Scientist: A methionine, with its flexible, greasy side chain, sits on a helix in the site this nanobody is modelled against. The target is a bacterial DUF302 domain-containing protein.

Target sequence: MSVNCNYGFGCSVDFSFEGTIEKIEQLLDKRGFRVHTQLKLHDIVGDDADCSFGRYIILGACNPEFAQQLFKADPNIGLLMPCNIVVYELQSGGCRVMIKDPARIMDMISSPVAIEASINVKALLEEVIEELS

Starting nanobody: QVQLVETGGGLVQAGGSLRLSCAASGNVLYIDIAGWFRQAPGKQRELVAAILSSGTPNYADSVKGRFTISRDNTKGSVYLQMNSLKPEDTAVYYCAAIILDYGGRLRVYWGRGTQVTVSS

In silico complex, binder last:
């Protein structure tokens, strides 16, 4: 079931938290993306009685081909990388997966190389969500 | 569903001009970013020109000063005016756009492409 917000797109899935992460990594790897960073936000924030979701992880994924293109155009692009993917447990069961929309990066960077890379990255990440859902 | 259709390709002599058109149809609520890519035989597809949601155009160095991108949001159309064409401009030209559809999805769509051939 697809989900959107102003800065991201994604879906909800009926997999376990661990299974969802594993599946995302497989689909990303298929397209040349590797997860290089992760932040288990639930470990940092701790258990809060008012929390509306369970475990929450932020994954940072990169495709080296596109990363090389972007860094050549603007070495400060690292402020807008990696491609952040969030996975969190829903109270209703299953997980939500959301990906930061590369289109928002294009508005901040007026470079033909950055625009080209961002369009291609967005297309690949849309495929990940399509195959996941 | 959303569909992008390119027109205006063809055969032209070096130094000539062509105008490509790309029409978006179907469940199109809003066109965010639109552009033209090209792919010559044996080469990777490359961006030629893009027009951002702000209306700001961006051009590849190889076409800057010769090509002009524009859009008509009322018609849902994107145009590429190509002047002073060179044989190295020979390629299949693809329209691409990031489009918000009626289902609330903001996705990248590609056209089927139109051939541009520049003879010397």

How do they meet?

Colleague: Target M106, that methionine, lies against binder I33 in CDR1. CDR2 reaches target D107, S110 and I115, the framework covers P112, E116 and I119, and CDR3 runs along K122, E126 and E130. Numbering is sequential along each chain, with no antibody scheme. Every structure and outcome here is computed, and none is measured. Each step alters the template, the best binder so far.

Scientist: V108 in CDR3 rests on target I119, K122 and A123, and its backbone hydrogen-bonds to E126. What should we expect from V108Y?

Colleague: Probably diminished binding. The variant has no reliable pose, so its contacts are unknown. A tyrosine ring may be too bulky to lie against this helix.

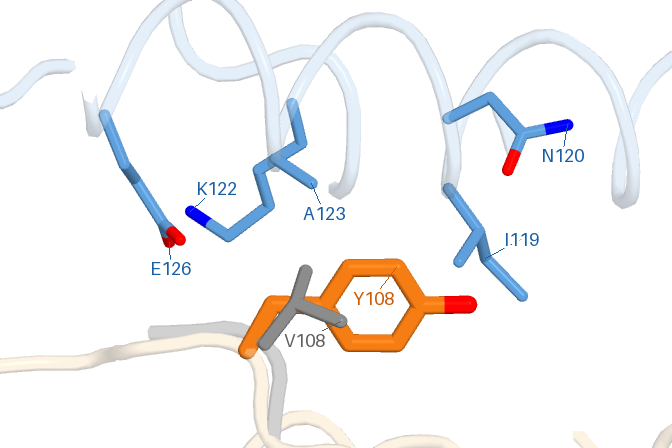
V108Y laid onto the earlier pose near target I119, K122, A123 and E126, with the old side chain gray, the new one orange and target residues blue. Throughout, dashed lines are the polar contacts of just the one model drawn; some don't hold up in repeat predictions, and the text doesn't count them.

Scientist: I33 leans on target M106, while binder Y59 in CDR2 only grazes P112. Should I prioritize I33W with Y59L?

Colleague: No, predicted binding falls, and the placement becomes uncertain. Tryptophan could crowd M106, though the two substitutions can't be judged separately.

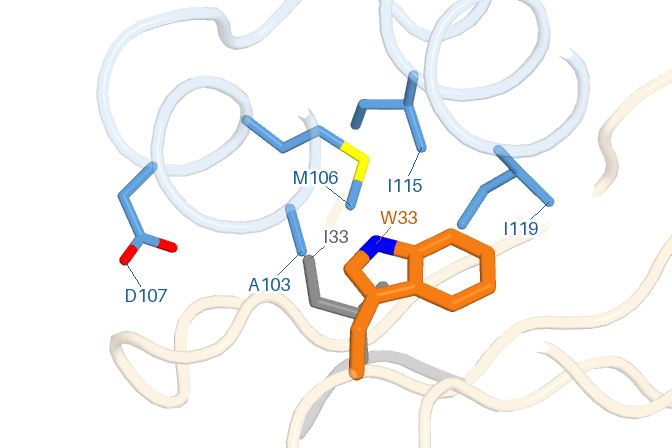
I33W near target A103, M106 and I115.

Scientist: D32 in CDR1 hardly reaches target A103. With D32Y, would the binder hold on more firmly?

Colleague: Yes, in the prediction, and this becomes the template. Y32 packs against A103, and binder I98 gains contact with M106, though binder G104 loses its backbone hydrogen bond to target N4. An aromatic ring probably covers alanine's methyl group better than a short, charged side chain does.

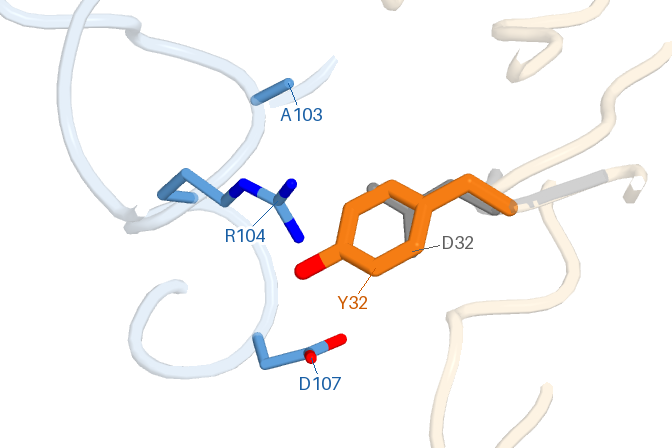
D32Y beside target A103, R104 and D107.

Scientist: In CDR3, L106 touches target R104 and bonds through its backbone to K122. V108 sits against target K122 and E126. Is L106D with V108W harmful or helpful?

Colleague: Very harmful, by the prediction, with no dependable pose. Aspartate removes a hydrophobic side chain, and tryptophan adds bulk where tyrosine fared poorly. Either or both could be responsible.

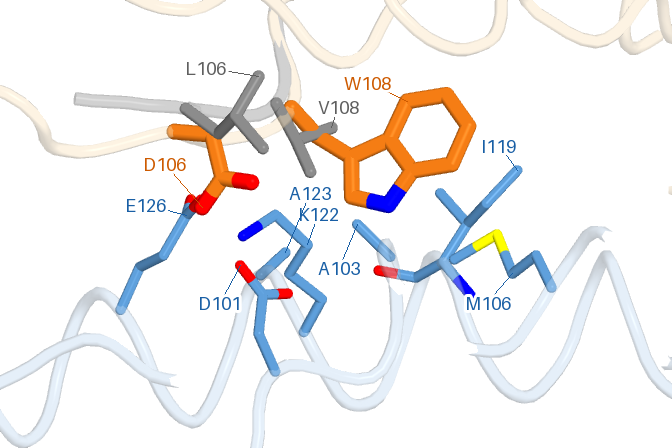
L106D and V108W laid onto the earlier pose near target A103, K122, A123 and E126.

Scientist: R107 in CDR3 lies along target E126 and forms a salt bridge with E130. Is binding impaired by R107L?

Colleague: Yes, modelled binding is impaired, and no convincing pose emerges. Leucine offers these glutamates neither charge nor a hydrogen bond, which may explain it.

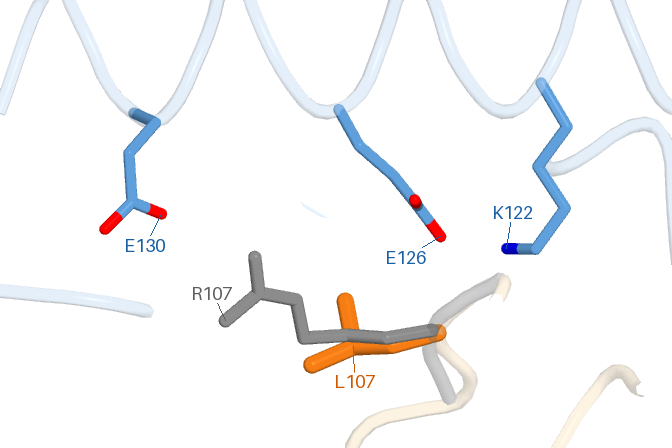
R107L near target K122, E126 and E130.

Scientist: Suppose that same arginine gives up its salt bridge through R107A, alongside G104Y at a CDR3 glycine that just brushes target N4. Is that worse than the template?

Colleague: Yes, predicted to be far worse, with the arrangement unresolved. Alanine also lacks a polar group, and replacing glycine may restrict the loop's shape. Neither can be blamed alone.

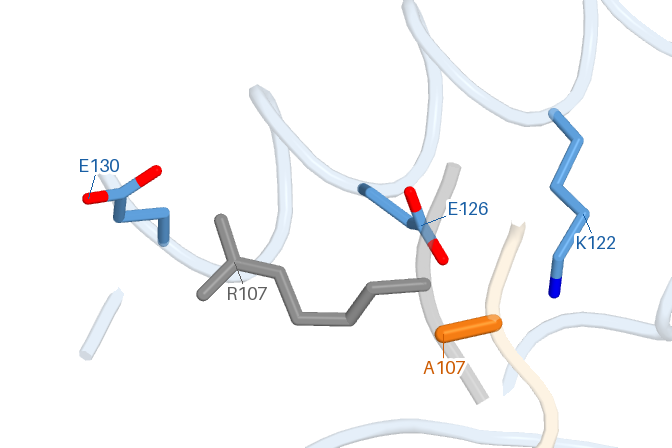
R107A near target K122, E126 and E130.

Scientist: I98 in CDR3 nestles against target A103, M106 and K122. What is the expected outcome of I98D?

Colleague: Probably greatly diminished binding, with no trustworthy pose. A nearby lysine might seem to invite aspartate, but much of its side chain is hydrocarbon. Burying a charge among that, alanine and methionine is likely costly.

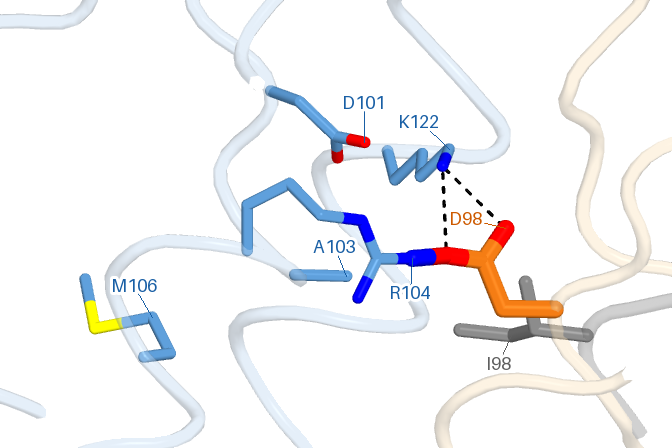
I98D among target A103, M106 and K122.

Scientist: R105 in CDR3 now only skims target S2, N4, E126 and I129. Does R105S deserve priority?

Colleague: Yes, predicted binding rises, and it is carried forward. S105 makes just a glancing contact with N4, while binder S54, over in CDR2, gains backbone and side-chain hydrogen bonds to target D107. The arginine seems dispensable, but the local contacts don't explain the gain.

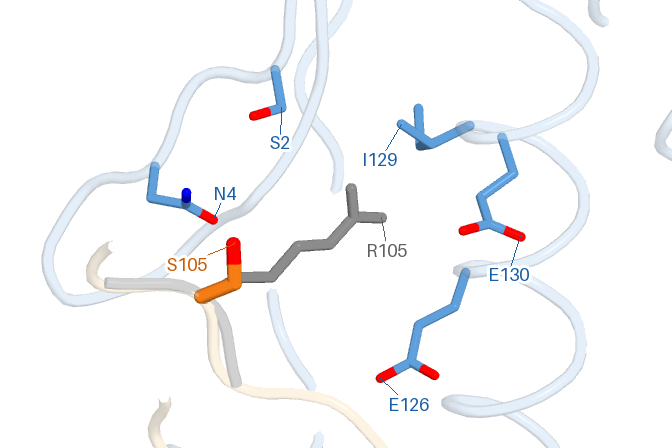
R105S near target S2, N4, E126 and I129.

Scientist: N58 in CDR2 rests against target I115. Would N58V give a firmer hold?

Colleague: Firmer, as modelled, so it joins the template. V58 settles on target P112, and valine plausibly suits this nonpolar patch better than an amide. The gain comes even though binder Y32 loses its packing and hydrogen bond with target R104, and binder S54 its side-chain bond to D107.

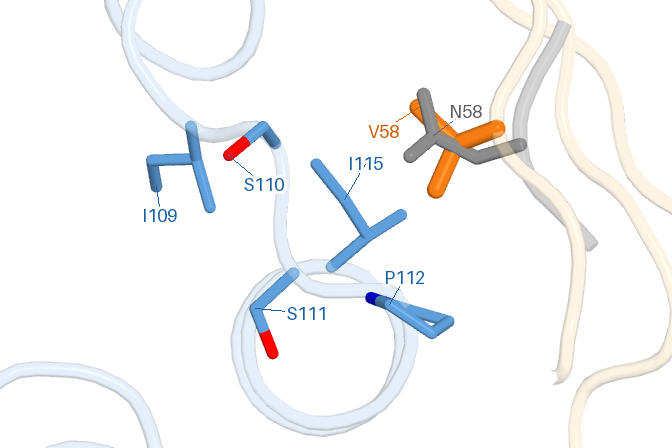
N58V beside target S110, P112 and I115.

Scientist: S53 in CDR2 hydrogen-bonds to target D107 through backbone and side chain. Binder V108 contacts K122, A123 and E126. Does S53P with V108T help or harm?

Colleague: It is predicted to help, and both are kept. P53 packs against D107, and neighboring S54 regains its side-chain bond there. T108 keeps the backbone bond to E126 and adds one from its hydroxyl. Some packing goes, including binder I98 on target M106 and binder R107 on E126. Proline may steady CDR2, and threonine adds polarity at valine's size, but the credit can't be divided.

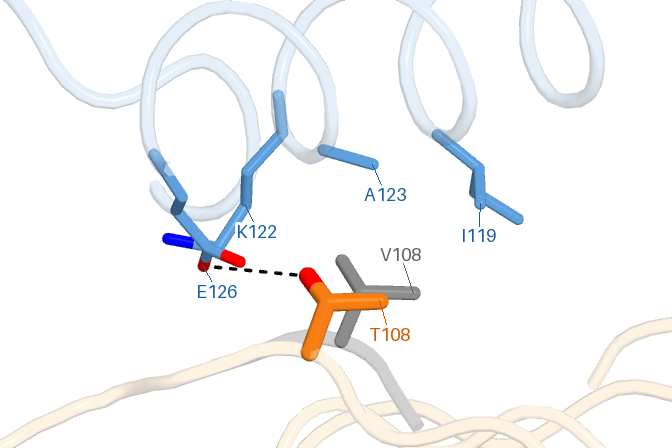
V108T beside target K122, A123 and E126.

Scientist: L100 in CDR3 has no lasting contact with the target. Does L100Q impair binding?

Colleague: No, predicted binding is preserved, and the template stays. Q100 scarcely meets target R104, so the position probably contributes little either way.

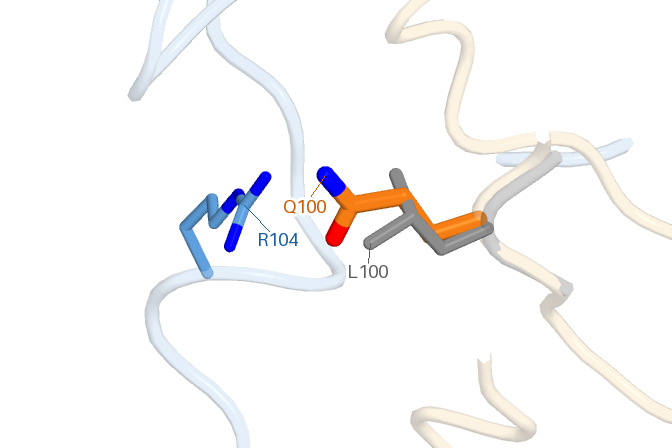
L100Q near target R104.

Scientist: Binder Y32 covers target A103. Is the Y32V variant worse than the template?

Colleague: Yes, it is computed to be worse. V32 makes no consistent contact. Since aspartate also did less well, reach and a broad ring seem to matter more than simply being nonpolar.

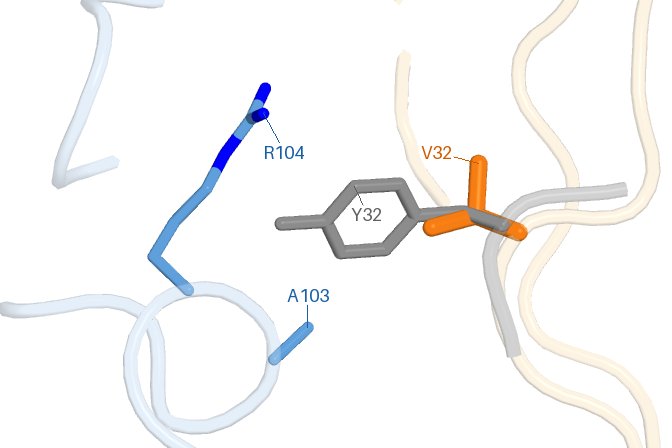
Y32V near target A103 and R104.

Scientist: Binder R107 pairs with target E130, and binder T108 hydrogen-bonds to E126. What do you expect from R107Y with T108L?

Colleague: Probably unchanged binding, so neither is adopted. Y107 lies against E126, and L108 packs on target I119 and A123 while retaining the backbone bond. New packing may offset the lost salt bridge and hydroxyl bond. Binder F37 also loses contact with target E116.

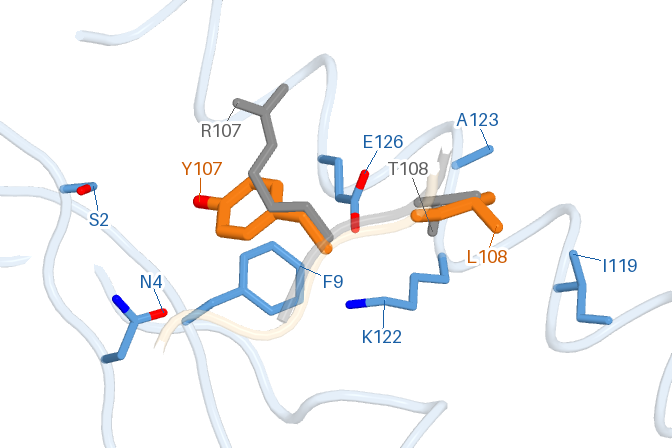
R107Y and T108L near target I119, A123 and E126.

Scientist: Binder Y59 sits at the fringe, hardly touching target P112. Should I prioritize Y59H?

Colleague: There's no particular reason to, as predicted binding is about the same and the template stands. H59 is just as peripheral, so the swap presumably changes little that the target meets.

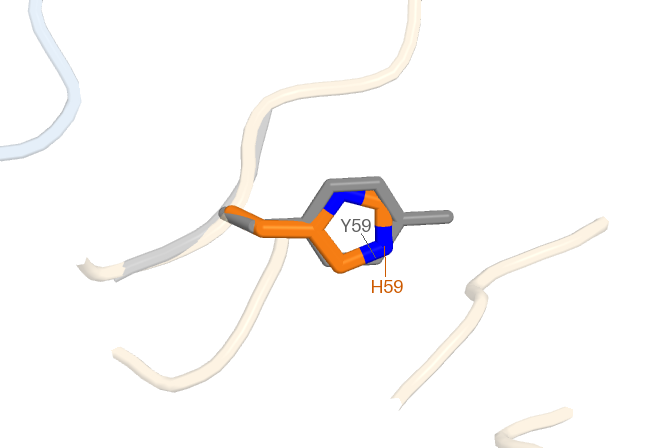
Y59H, with no target residue close enough to be drawn.

Scientist: Binder L106 lies against target R104, with its backbone bonded to K122. With L106F, would the binder grip more firmly?

Colleague: No, far less firmly in the prediction. F106 still touches R104, but the backbone bond to K122 disappears. So do binder I33's packing on target A103, binder S54's side-chain bond to D107 and binder S105's bond to N4. The larger, rigid ring may displace the loop and shift the wider interface.

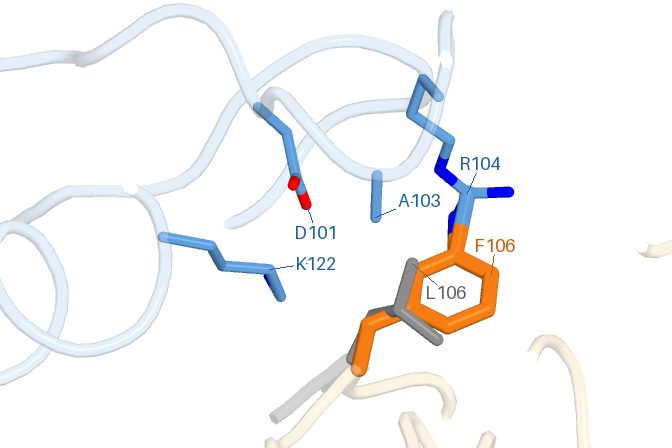
L106F among target A103, R104 and K122.

Scientist: Back at binder R107 and its salt bridge to target E130, is R107H helpful or harmful?

Colleague: Roughly neutral, as computed, and arginine stays. H107 rests on target E126 and hydrogen-bonds to E130. A full positive charge looks optional. Histidine and tyrosine, the latter in a paired step, both offer a sizable side chain with a polar group, which leucine and alanine don't.

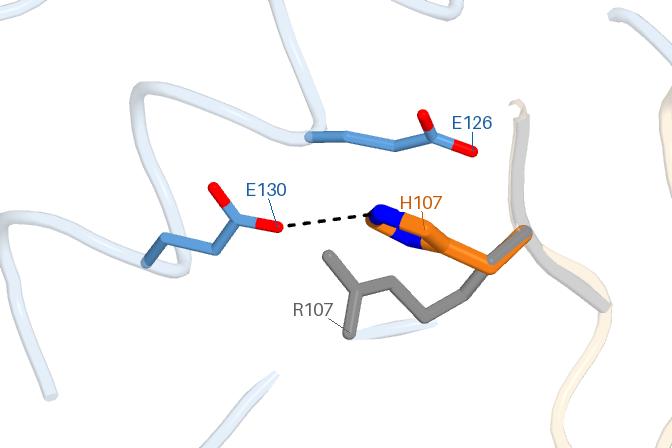
R107H beside target E126 and E130.

Scientist: Binder I33 touches target A103 and M106, and L52 in CDR2 touches target M106, D107 and I115. Is binding impaired by I33V with L52K?

Colleague: Not at all. It is predicted to be enhanced, and the pair enters the template. V33 keeps the M106 contact. K52 lies along D107 and I115 and hydrogen-bonds to the backbone of target I109. Binder P53, V58 and T108 gain packing on target M106, I115 and A123, respectively. Lysine may preserve leucine's greasy contact while adding a polar tip, though the smaller valine could contribute too.

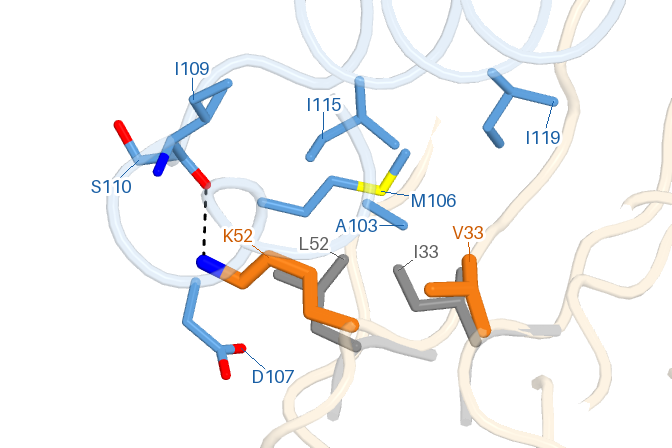
L52K and I33V near target M106, D107, I109 and I115.

Scientist: Binder S105 now hydrogen-bonds to target N4. Is restoring arginine with S105R worse than the template?

Colleague: No, they're predicted to be comparable, and serine remains. R105 packs against N4 instead of bonding to it. Serine's earlier advantage apparently depends on the surrounding design.

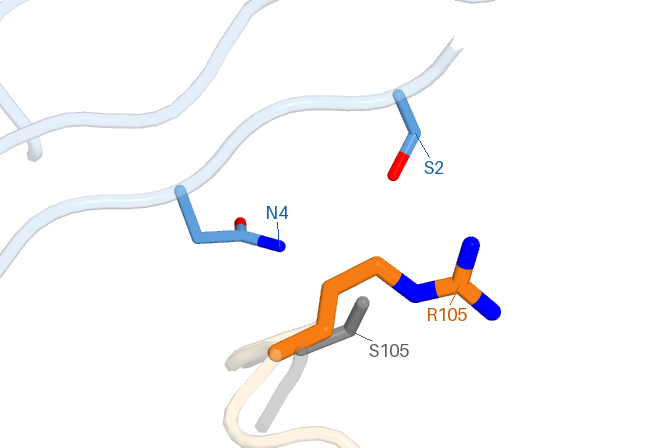
S105R beside target S2 and N4.

Scientist: Which design comes out best overall?

Colleague: The one carrying D32Y, I33V, L52K, S53P, N58V, R105S and V108T. It is predicted to bind far better than the start, with a confidently modelled interface.

Final nanobody: QVQLVETGGGLVQAGGSLRLSCAASGNVLYIYVAGWFRQAPGKQRELVAAIKPSGTPVYADSVKGRFTISRDNTKGSVYLQMNSLKPEDTAVYYCAAIILDYGGSLRTYWGRGTQVTVSS

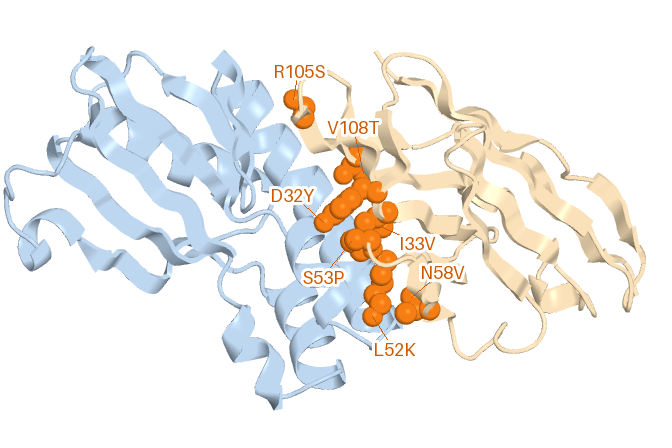
The whole final complex, with the target pale blue, the binder pale orange and side chains that differ from the start as orange spheres.

Scientist: So what does this target want from a binder?

Colleague: The predictions favor closely fitted nonpolar packing with hydrogen bonds around it. Target A103 and M106 are covered by the binder's aromatic Y32, compact V33 and hydrophobic I98. Target P112, I115, E116 and I119 meet binder V58 and framework residues F37, L47 and W110, though those framework positions go untested. Around target D107 and I109, the favored CDR2 combines lysine at 52, proline at 53 and hydrogen-bonding serine at 54.

In CDR3, the predictions favor leucine at 106 and a modest side chain such as threonine at 108, with backbone bonds to target K122 and E126. Binder position 107 suits arginine or histidine facing target E130, while positions 59, 100 and 105 look more forgiving. They disfavor a negative charge at binder 98, a short side chain at 32, a purely aliphatic one at 107, aromatic bulk at 106 or 108, and possibly tryptophan at 33.